Engineer: The target is troponin C from Orchesella cincta.

Target sequence: MEFKVRKESQTLMEKTFNTYERRGCVRTYQLGSMLKAMRPDLNIEQTQLEAIAAEFDTSREGKFDLDTFNKIAIRFLVKQARRESDSFIHKHEIYLSDFADN

Starting binder: SPRKVKYKGIPAELIPLKDGYKLVEFADKDENGNTVYYALVFDEDGKLVFVPRSKEPNGFDFEPVQ

This is the structural model for those sequences.
């Protein structure tokens, strides 16, 4: 099963990047603030942020272009969606059979 | 092809996905009368497996690749 980021969320990621970038890049120390500014409801755990950022920082320059920032941001959006999904599923007993044809 | 269905009288839309998964979308009211949007993904056995929603009024960061 495949999902893609909606245009509205992609636009928000780009707007956030454009607010923080210098010479087309953002730095590691900016990522937490950027993710929070983009989505205040994200749970940004610093150790996890550093691990994910290090995954994408193969040159170890601590610099991320828009494409790379988008990948980092998507990791956190996916984690939030999974967390919310797990909470909802645990709280609710909803089955496809609960939906009837008209 | 999307199909119209109902959940407890509430209109909903069922969208078939790959591998027998189904996406069901509908809107409901919360306790304060505000509209809340739902997207529910069911596996081929009809079990709810994913809720691709966000906290934004339009509901979702993700949409299925059809």
């Amino acid at each position: 099963m495949e999902f893609k980021v909606r245009k509205e969320s992609q636009t928000l990621m780009e707007k956030t990047f454009n607010t923080y970038e210098r010479r087309g890049c953002v730095r590691t120390y900016q990522l937490g603030s950027m993710l929070k500014a983009m989505r205040p409801d994200l749970n940004i755990e610093q150790t996890q942020l550093e691990a994910i950022a290090a995954e994408f920082d193969t040159s170890r320059e601590g610099k991320f272009d828009l494409d790379t920032f988008n990948k980092i941001a998507i990791r956190f959006l996916v984690k939030q969606a999974r967390r919310e999904s797990d909470s909802f599923i645990h709280k609710h007993e909803i089955y496809l059979s609960d939906f009837a044809d008209n | 092809s999307p199909r119209k269905v109902k959940y407890k009288g509430i209109p909903a839309e069922l969208i078939p996905l790959k591998d027998g998964y189904k996406l069901v979308e509908f809107a409901d009211k919360d306790e304060n009368g505000n509209t809340v949007y739902y997207a529910l993904v069911f596996d081929e056995d009809g079990k709810l497996v994913f809720v691709p929603r966000s906290k934004e009024p339009n509901g979702f960061d993700f949409e299925p690749v059809q």

Analyst: All structures and outcomes here are computed predictions, with no experimental check.

Engineer: Does making the binder replacements Y7W and R53F weaken or strengthen binding?

Analyst: Neither; predicted binding is steady, so the starting design remains the parent sequence. The binder's Trp7 lies against the same target residues as Tyr7: Ile94, Asp98 and Phe99. Its Phe53 rests on target Glu84, which the arginine only grazes. A hydrogen bond to target Arg82 appears, while binder Leu40 loses target Phe99.

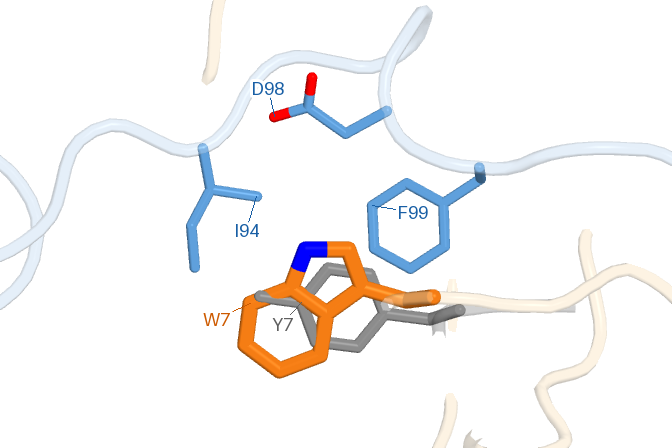
Y7W beside target Ile94, Asp98 and Phe99, with the old side chain gray, the new one orange and target residues blue. Here and below, any dashes link polar atoms that lie close in one sampled model; some don't hold up in repeat predictions, and the text doesn't count them.

Engineer: Rank K18I against the parent sequence: which binds more strongly?

Analyst: The parent sequence, by a wide predicted margin, so it stays. Binder Lys18, on strand 2, only brushes target Glu2, yet the variant cannot be placed reliably on the target. That faint contact does not explain so large a loss.

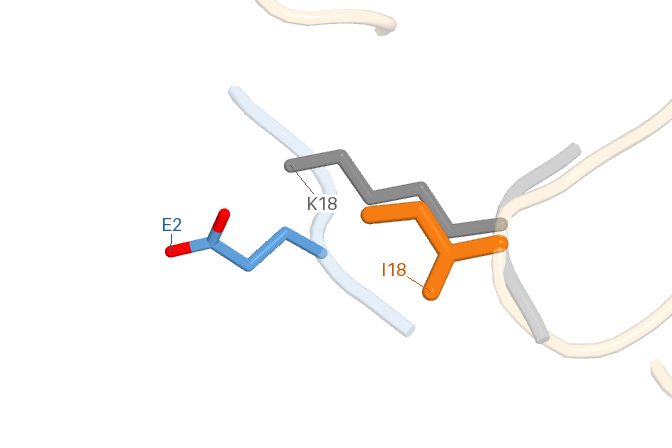
K18I near target Glu2, with the variant laid onto the parent's pose.

Engineer: True or false: L14F, F26Y and E63R together make a weaker binder.

Analyst: False; predicted binding barely shifts, and none is kept. Binder Arg63 loses the glutamate's salt bridge to target Lys4 but retains the backbone hydrogen bond, which needs no particular side chain. Binder Tyr26 still meets target Phe99, and position 14 stays at the fringe of target Leu96. New contacts with target Phe88 and Ile89 may offset the losses.

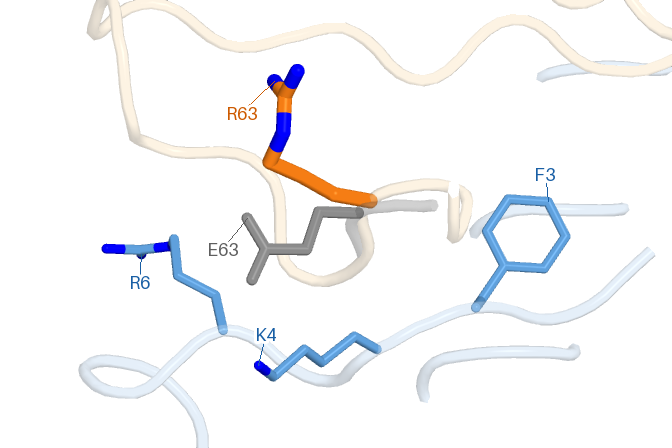
E63R with target Phe3, Lys4 and Arg6.

Engineer: Does the L14G variant outperform the parent sequence at binding?

Analyst: No, it is predicted to underperform badly, with no dependable bound arrangement, and is dropped. Binder Leu14 hardly reaches target Leu96, but sits in strand 2, where flexible glycine is generally unfavorable. Since phenylalanine is tolerated there, a bulky side chain may support the binder's own fold.

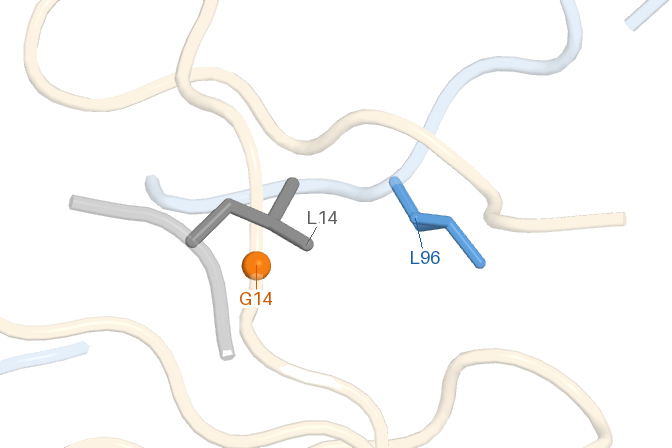
L14G near target Leu96.

Engineer: Consider R53I with D61E. Do they raise, lower or preserve binding?

Analyst: They lower predicted binding sharply and are discarded. In the parent sequence, loop residue Asp61 hydrogen-bonds to target Arg6 and Ser9 and forms a salt bridge with target Arg39. The longer glutamate may not fit that network, but the variant's placement is uncertain and R53I could contribute.

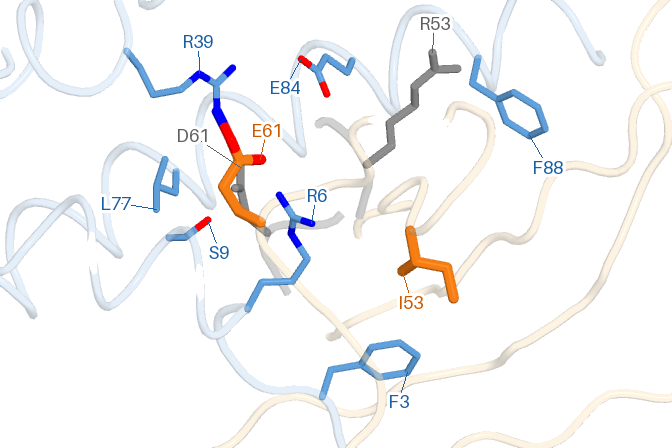
D61E and R53I with target Arg6, Ser9, Arg39 and Glu84.

Engineer: Does combining K4M, F42M and V65L weaken or strengthen binding?

Analyst: It weakens modelled binding greatly, leaving no trustworthy complex, so the parent sequence stands. Binder Phe42, on strand 4, lies against target Ile94, Tyr95, Leu96 and Phe99, a patch methionine may fill less well. However, binder Val65 also has close contacts, with target residues 2 to 4, and binder Lys4 has faint ones, so the cause is unresolved.

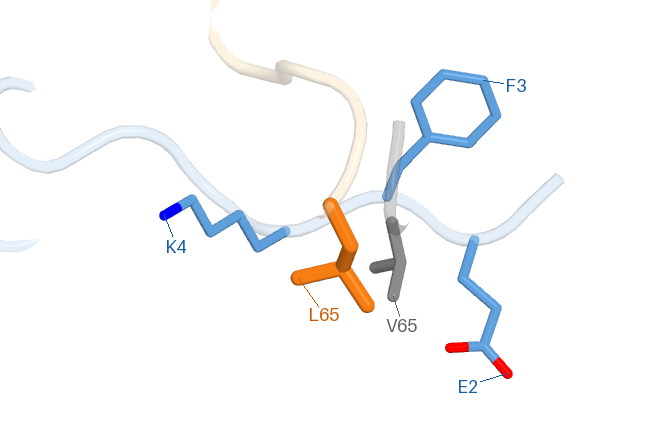
V65L with target Glu2, Phe3 and Lys4.

Engineer: Rank V51Y plus V65I against the parent sequence: which binds more strongly?

Analyst: The parent sequence is predicted to be far stronger and stays; the variant has no convincing placement. Binder Val51 sits against target Ser85 and Phe88, with a backbone hydrogen bond to that serine. Tyrosine may be too large there, though enlarging binder Val65 is again a possible cause.

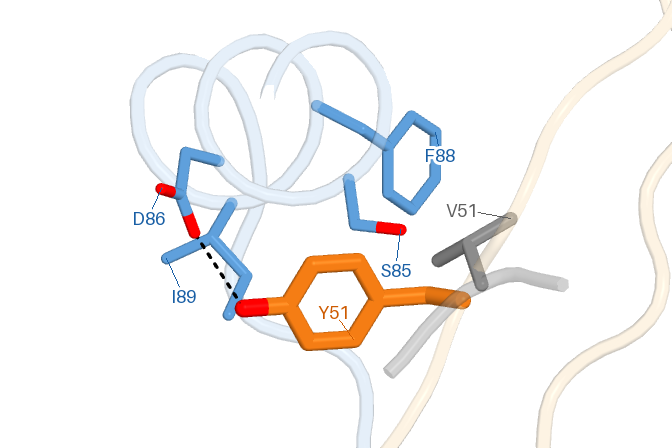
V51Y with target Ser85, Asp86, Phe88 and Ile89.

Engineer: Does the V41I variant outperform the parent sequence?

Analyst: Yes, it outperforms in the prediction and becomes the parent sequence. Binder position 41, on strand 4, touches target Phe3 before and after. Isoleucine keeps the branching that suits a strand and adds a carbon, plausibly filling space beside the ring. Binder Val51 also gains target Ile89, while binder Leu48 loses target Phe88.

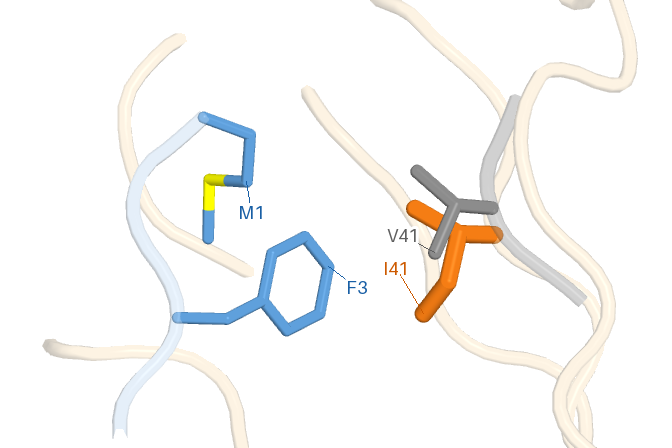
V41I beside target Met1 and Phe3.

Engineer: Consider P52F with R53F. Do they raise, lower or preserve binding?

Analyst: They raise predicted binding, and both carry forward. On binder strand 5, Pro52 has no lasting target contact, whereas Phe52 reaches target Phe3. Binder Phe53 settles against target Glu84 and Phe88, which arginine only skims. Added aromatic packing is a likely reason. R53F brings no gain in its earlier pairing with Y7W, which hints at a role for P52F without isolating it.

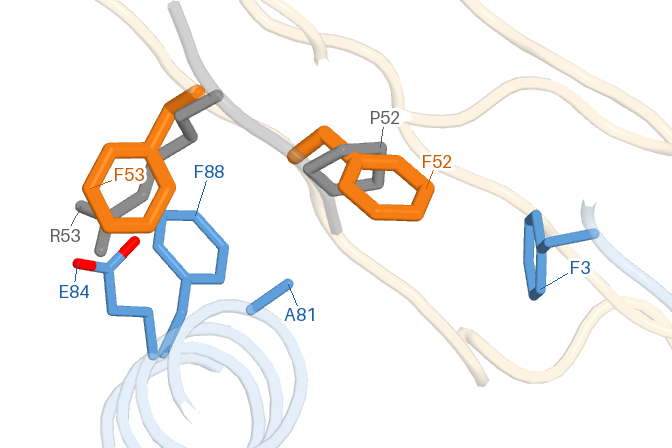
P52F and R53F with target Phe3, Ala81, Glu84 and Phe88.

Engineer: Do E44K, V49L and S54A together weaken or strengthen binding?

Analyst: They strengthen computed binding, and all join the parent sequence. The contacts do not explain why. Binder positions 44 and 54 make no persistent contact either way, and Leu49, like the valine, only grazes target Ser85 and Ile89.

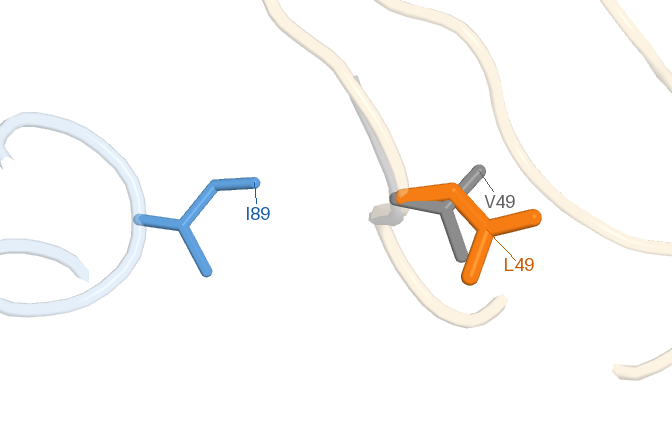
V49L near target Ile89.

Engineer: True or false: Y38W, F52Y and F53M make a weaker binder.

Analyst: True, it is predicted to be much weaker, so none is kept. Binder Trp38 still meets target Phe88, but Met53 scarcely reaches that ring and loses target Glu84. Binder Tyr52 lies against target Ala81 instead of Phe3. Losing the recently gained aromatic contacts probably matters, although the individual effects cannot be separated.

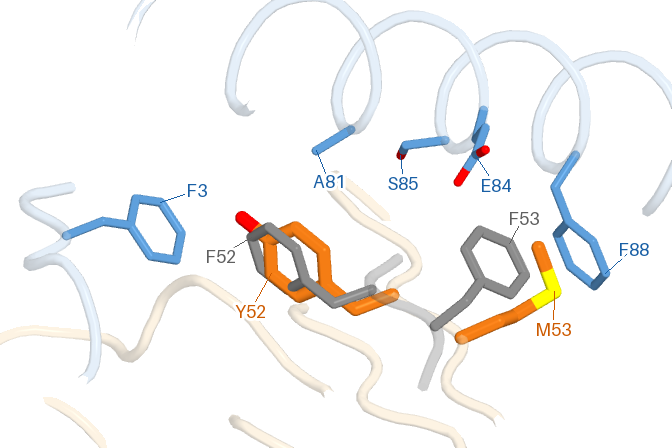
F52Y and F53M with target Phe3, Ala81, Glu84 and Phe88.

Engineer: Does the variant with K6I, I41F and F60D outperform the parent sequence?

Analyst: No, its predicted binding is far poorer, and it is set aside. Binder Ile6 keeps the backbone hydrogen bond to target Ala100, Phe41 reaches target Met1 as well as Phe3, and Asp60 adds a salt bridge to target Arg6. Binder Phe50 loses target Met1. Crowding by the larger residue at 41 is conceivable, but these contacts give no clear explanation.

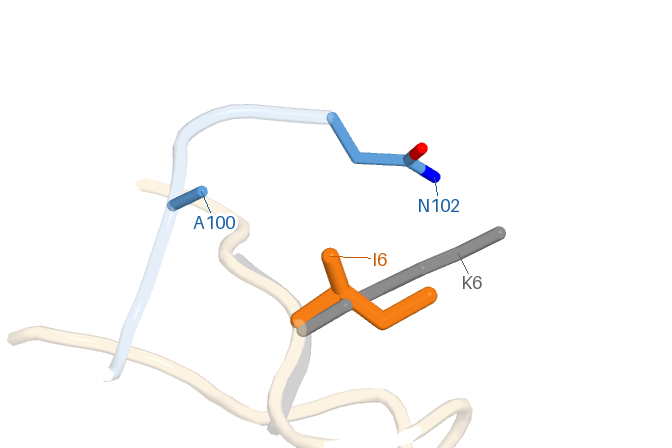
K6I with target Ala100 and Asn102.

Engineer: Consider V5E, L17V and F26Y. Do they raise, lower or preserve binding?

Analyst: They lower it steeply in the prediction, so the parent sequence holds. Binder Val5 rests on target Phe99 and Ala100; glutamate loses the alanine and brings a negative charge close to target Asp101. Next door, binder Lys6 loses its backbone bond to target Ala100. Repulsion is a reasonable suspect, since binder Val17 and Tyr26 keep their respective contacts with target Met1 and Phe99.

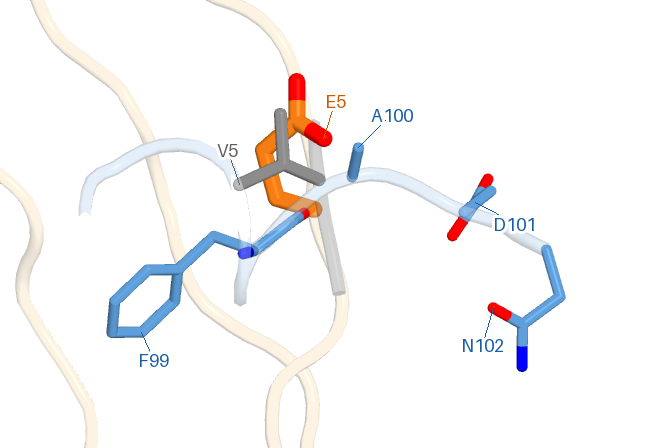
V5E with target Phe99, Ala100, Asp101 and Asn102.

Engineer: Does F50E with F60D weaken or strengthen binding?

Analyst: It weakens predicted binding greatly, and neither is adopted. Binder Phe50 covers target Met1 and Phe3, while glutamate keeps only Phe3 and puts a charge on a nonpolar surface, which is probably costly. Binder Asp60 again forms a salt bridge with target Arg6. Both variants carrying F60D fare poorly, so losing that phenylalanine may also hurt.

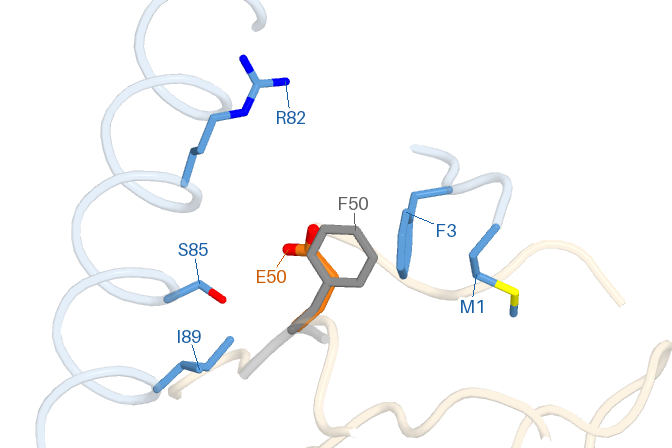
F50E with target Met1, Phe3, Arg82, Ser85 and Ile89.

Engineer: Rank the variant with Y7V, L48I and F60L against the parent sequence: which binds more strongly?

Analyst: The parent sequence is expected to bind more strongly and is retained. Binder Val7 keeps target Phe99 but loses Ile94 and Asp98, suggesting that a broad ring spans this patch better. Binder Ile48 adds target Ile94, and Leu60 preserves the backbone bond to target Arg6, though either replacement could share in the decline.

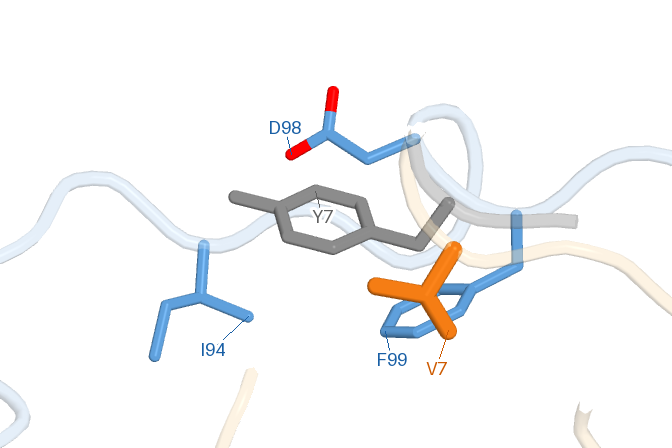
Y7V with target Ile94, Asp98 and Phe99.

Engineer: True or false: P2S with Y7W makes a weaker binder.

Analyst: False; modelled binding hardly moves, and the parent sequence is unchanged. Binder position 2 is in a loop with no stable target contact. Binder Trp7 again covers target Ile94, Asp98 and Phe99, consistent with either large aromatic residue serving there.

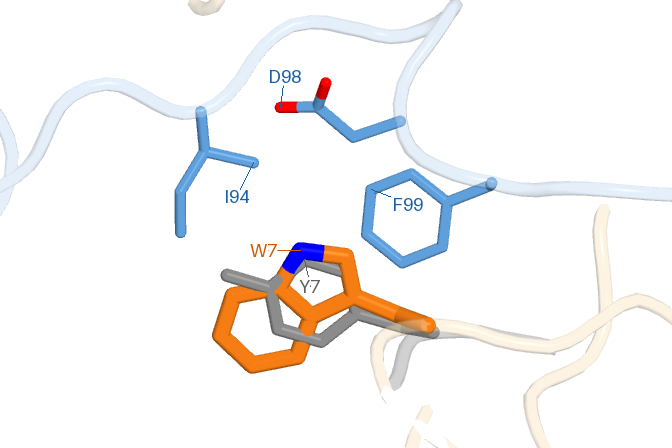
Y7W against target Ile94, Asp98 and Phe99.

Engineer: Does the variant with P2S, K6T and Y7W outperform the parent sequence?

Analyst: No, they are predicted to perform alike, so it is not adopted. Binder Thr6 keeps the backbone bond to target Ala100 and adds a hydrogen bond to target Asn102, while binder positions 2 and 7 behave as before. The extra bond may merely replace one with water.

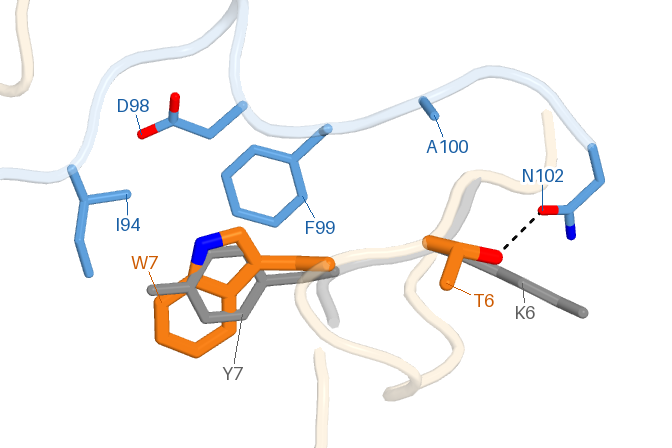
K6T and Y7W with target Ile94, Asp98, Phe99, Ala100 and Asn102.

Engineer: Consider K6L. Does it raise, lower or preserve binding?

Analyst: It preserves predicted binding, and the parent sequence stays. Like lysine, binder Leu6 bonds through its backbone to target Ala100 and rests against target Asn102. The main chain seems to matter most here, which suggests, without proving, that the earlier K6I variant suffers from its other replacements.

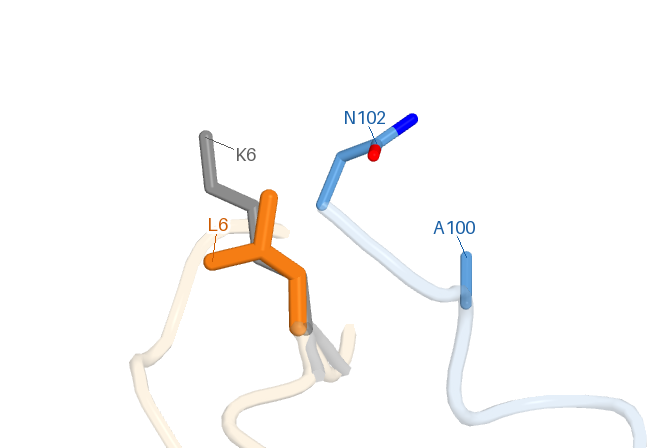
K6L with target Ala100 and Asn102.

Engineer: Which design is best overall?

Analyst: The one carrying V41I, E44K, V49L, P52F, R53F and S54A. It is predicted to bind far better than the start, with a confidently modelled interface.

Final binder: SPRKVKYKGIPAELIPLKDGYKLVEFADKDENGNTVYYALIFDKDGKLLFVFFAKEPNGFDFEPVQ

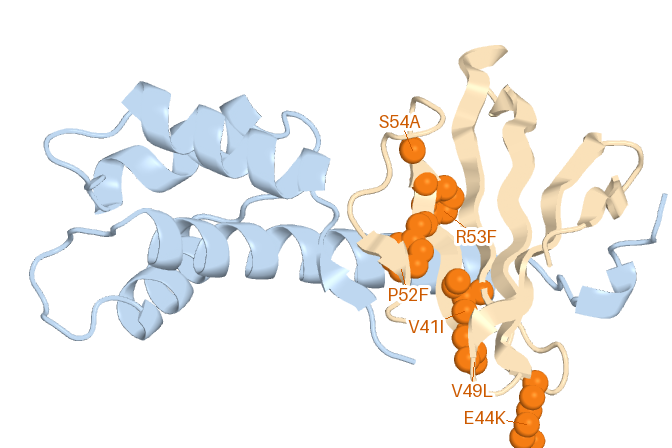
The whole final complex, with the target pale blue, the binder pale orange and side chains that differ from the start as orange spheres.

Engineer: What does this target want from a binder?

Analyst: The predictions favor nonpolar cover for three target phenylalanines. Target Phe3 takes the binder's branched Ile41 and aromatic Phe50 and Phe52. Target Phe88 takes binder Tyr38, Phe53 and the compact Val51. Target Phe99 and its neighbors take binder Val5, Phe42 and aromatic rings at positions 7 and 26.

They also favor backbone pairing at both ends of the target: binder residues 61, 63 and 65 with target Arg6, Lys4 and Glu2, and binder residue 6 with target Ala100. Binder positions 6 and 63 tolerate some different side chains, while Asp61 and Val65 are safest kept.

In the binder, the predictions clearly disfavor glycine at 14 and isoleucine at 18, despite their minimal contacts. Less certainly, because these replacements come in combinations, they argue against acidic residues at 5, 50 and 60, large rings at 41 and 51, and giving up the rings at 7, 42 and 53.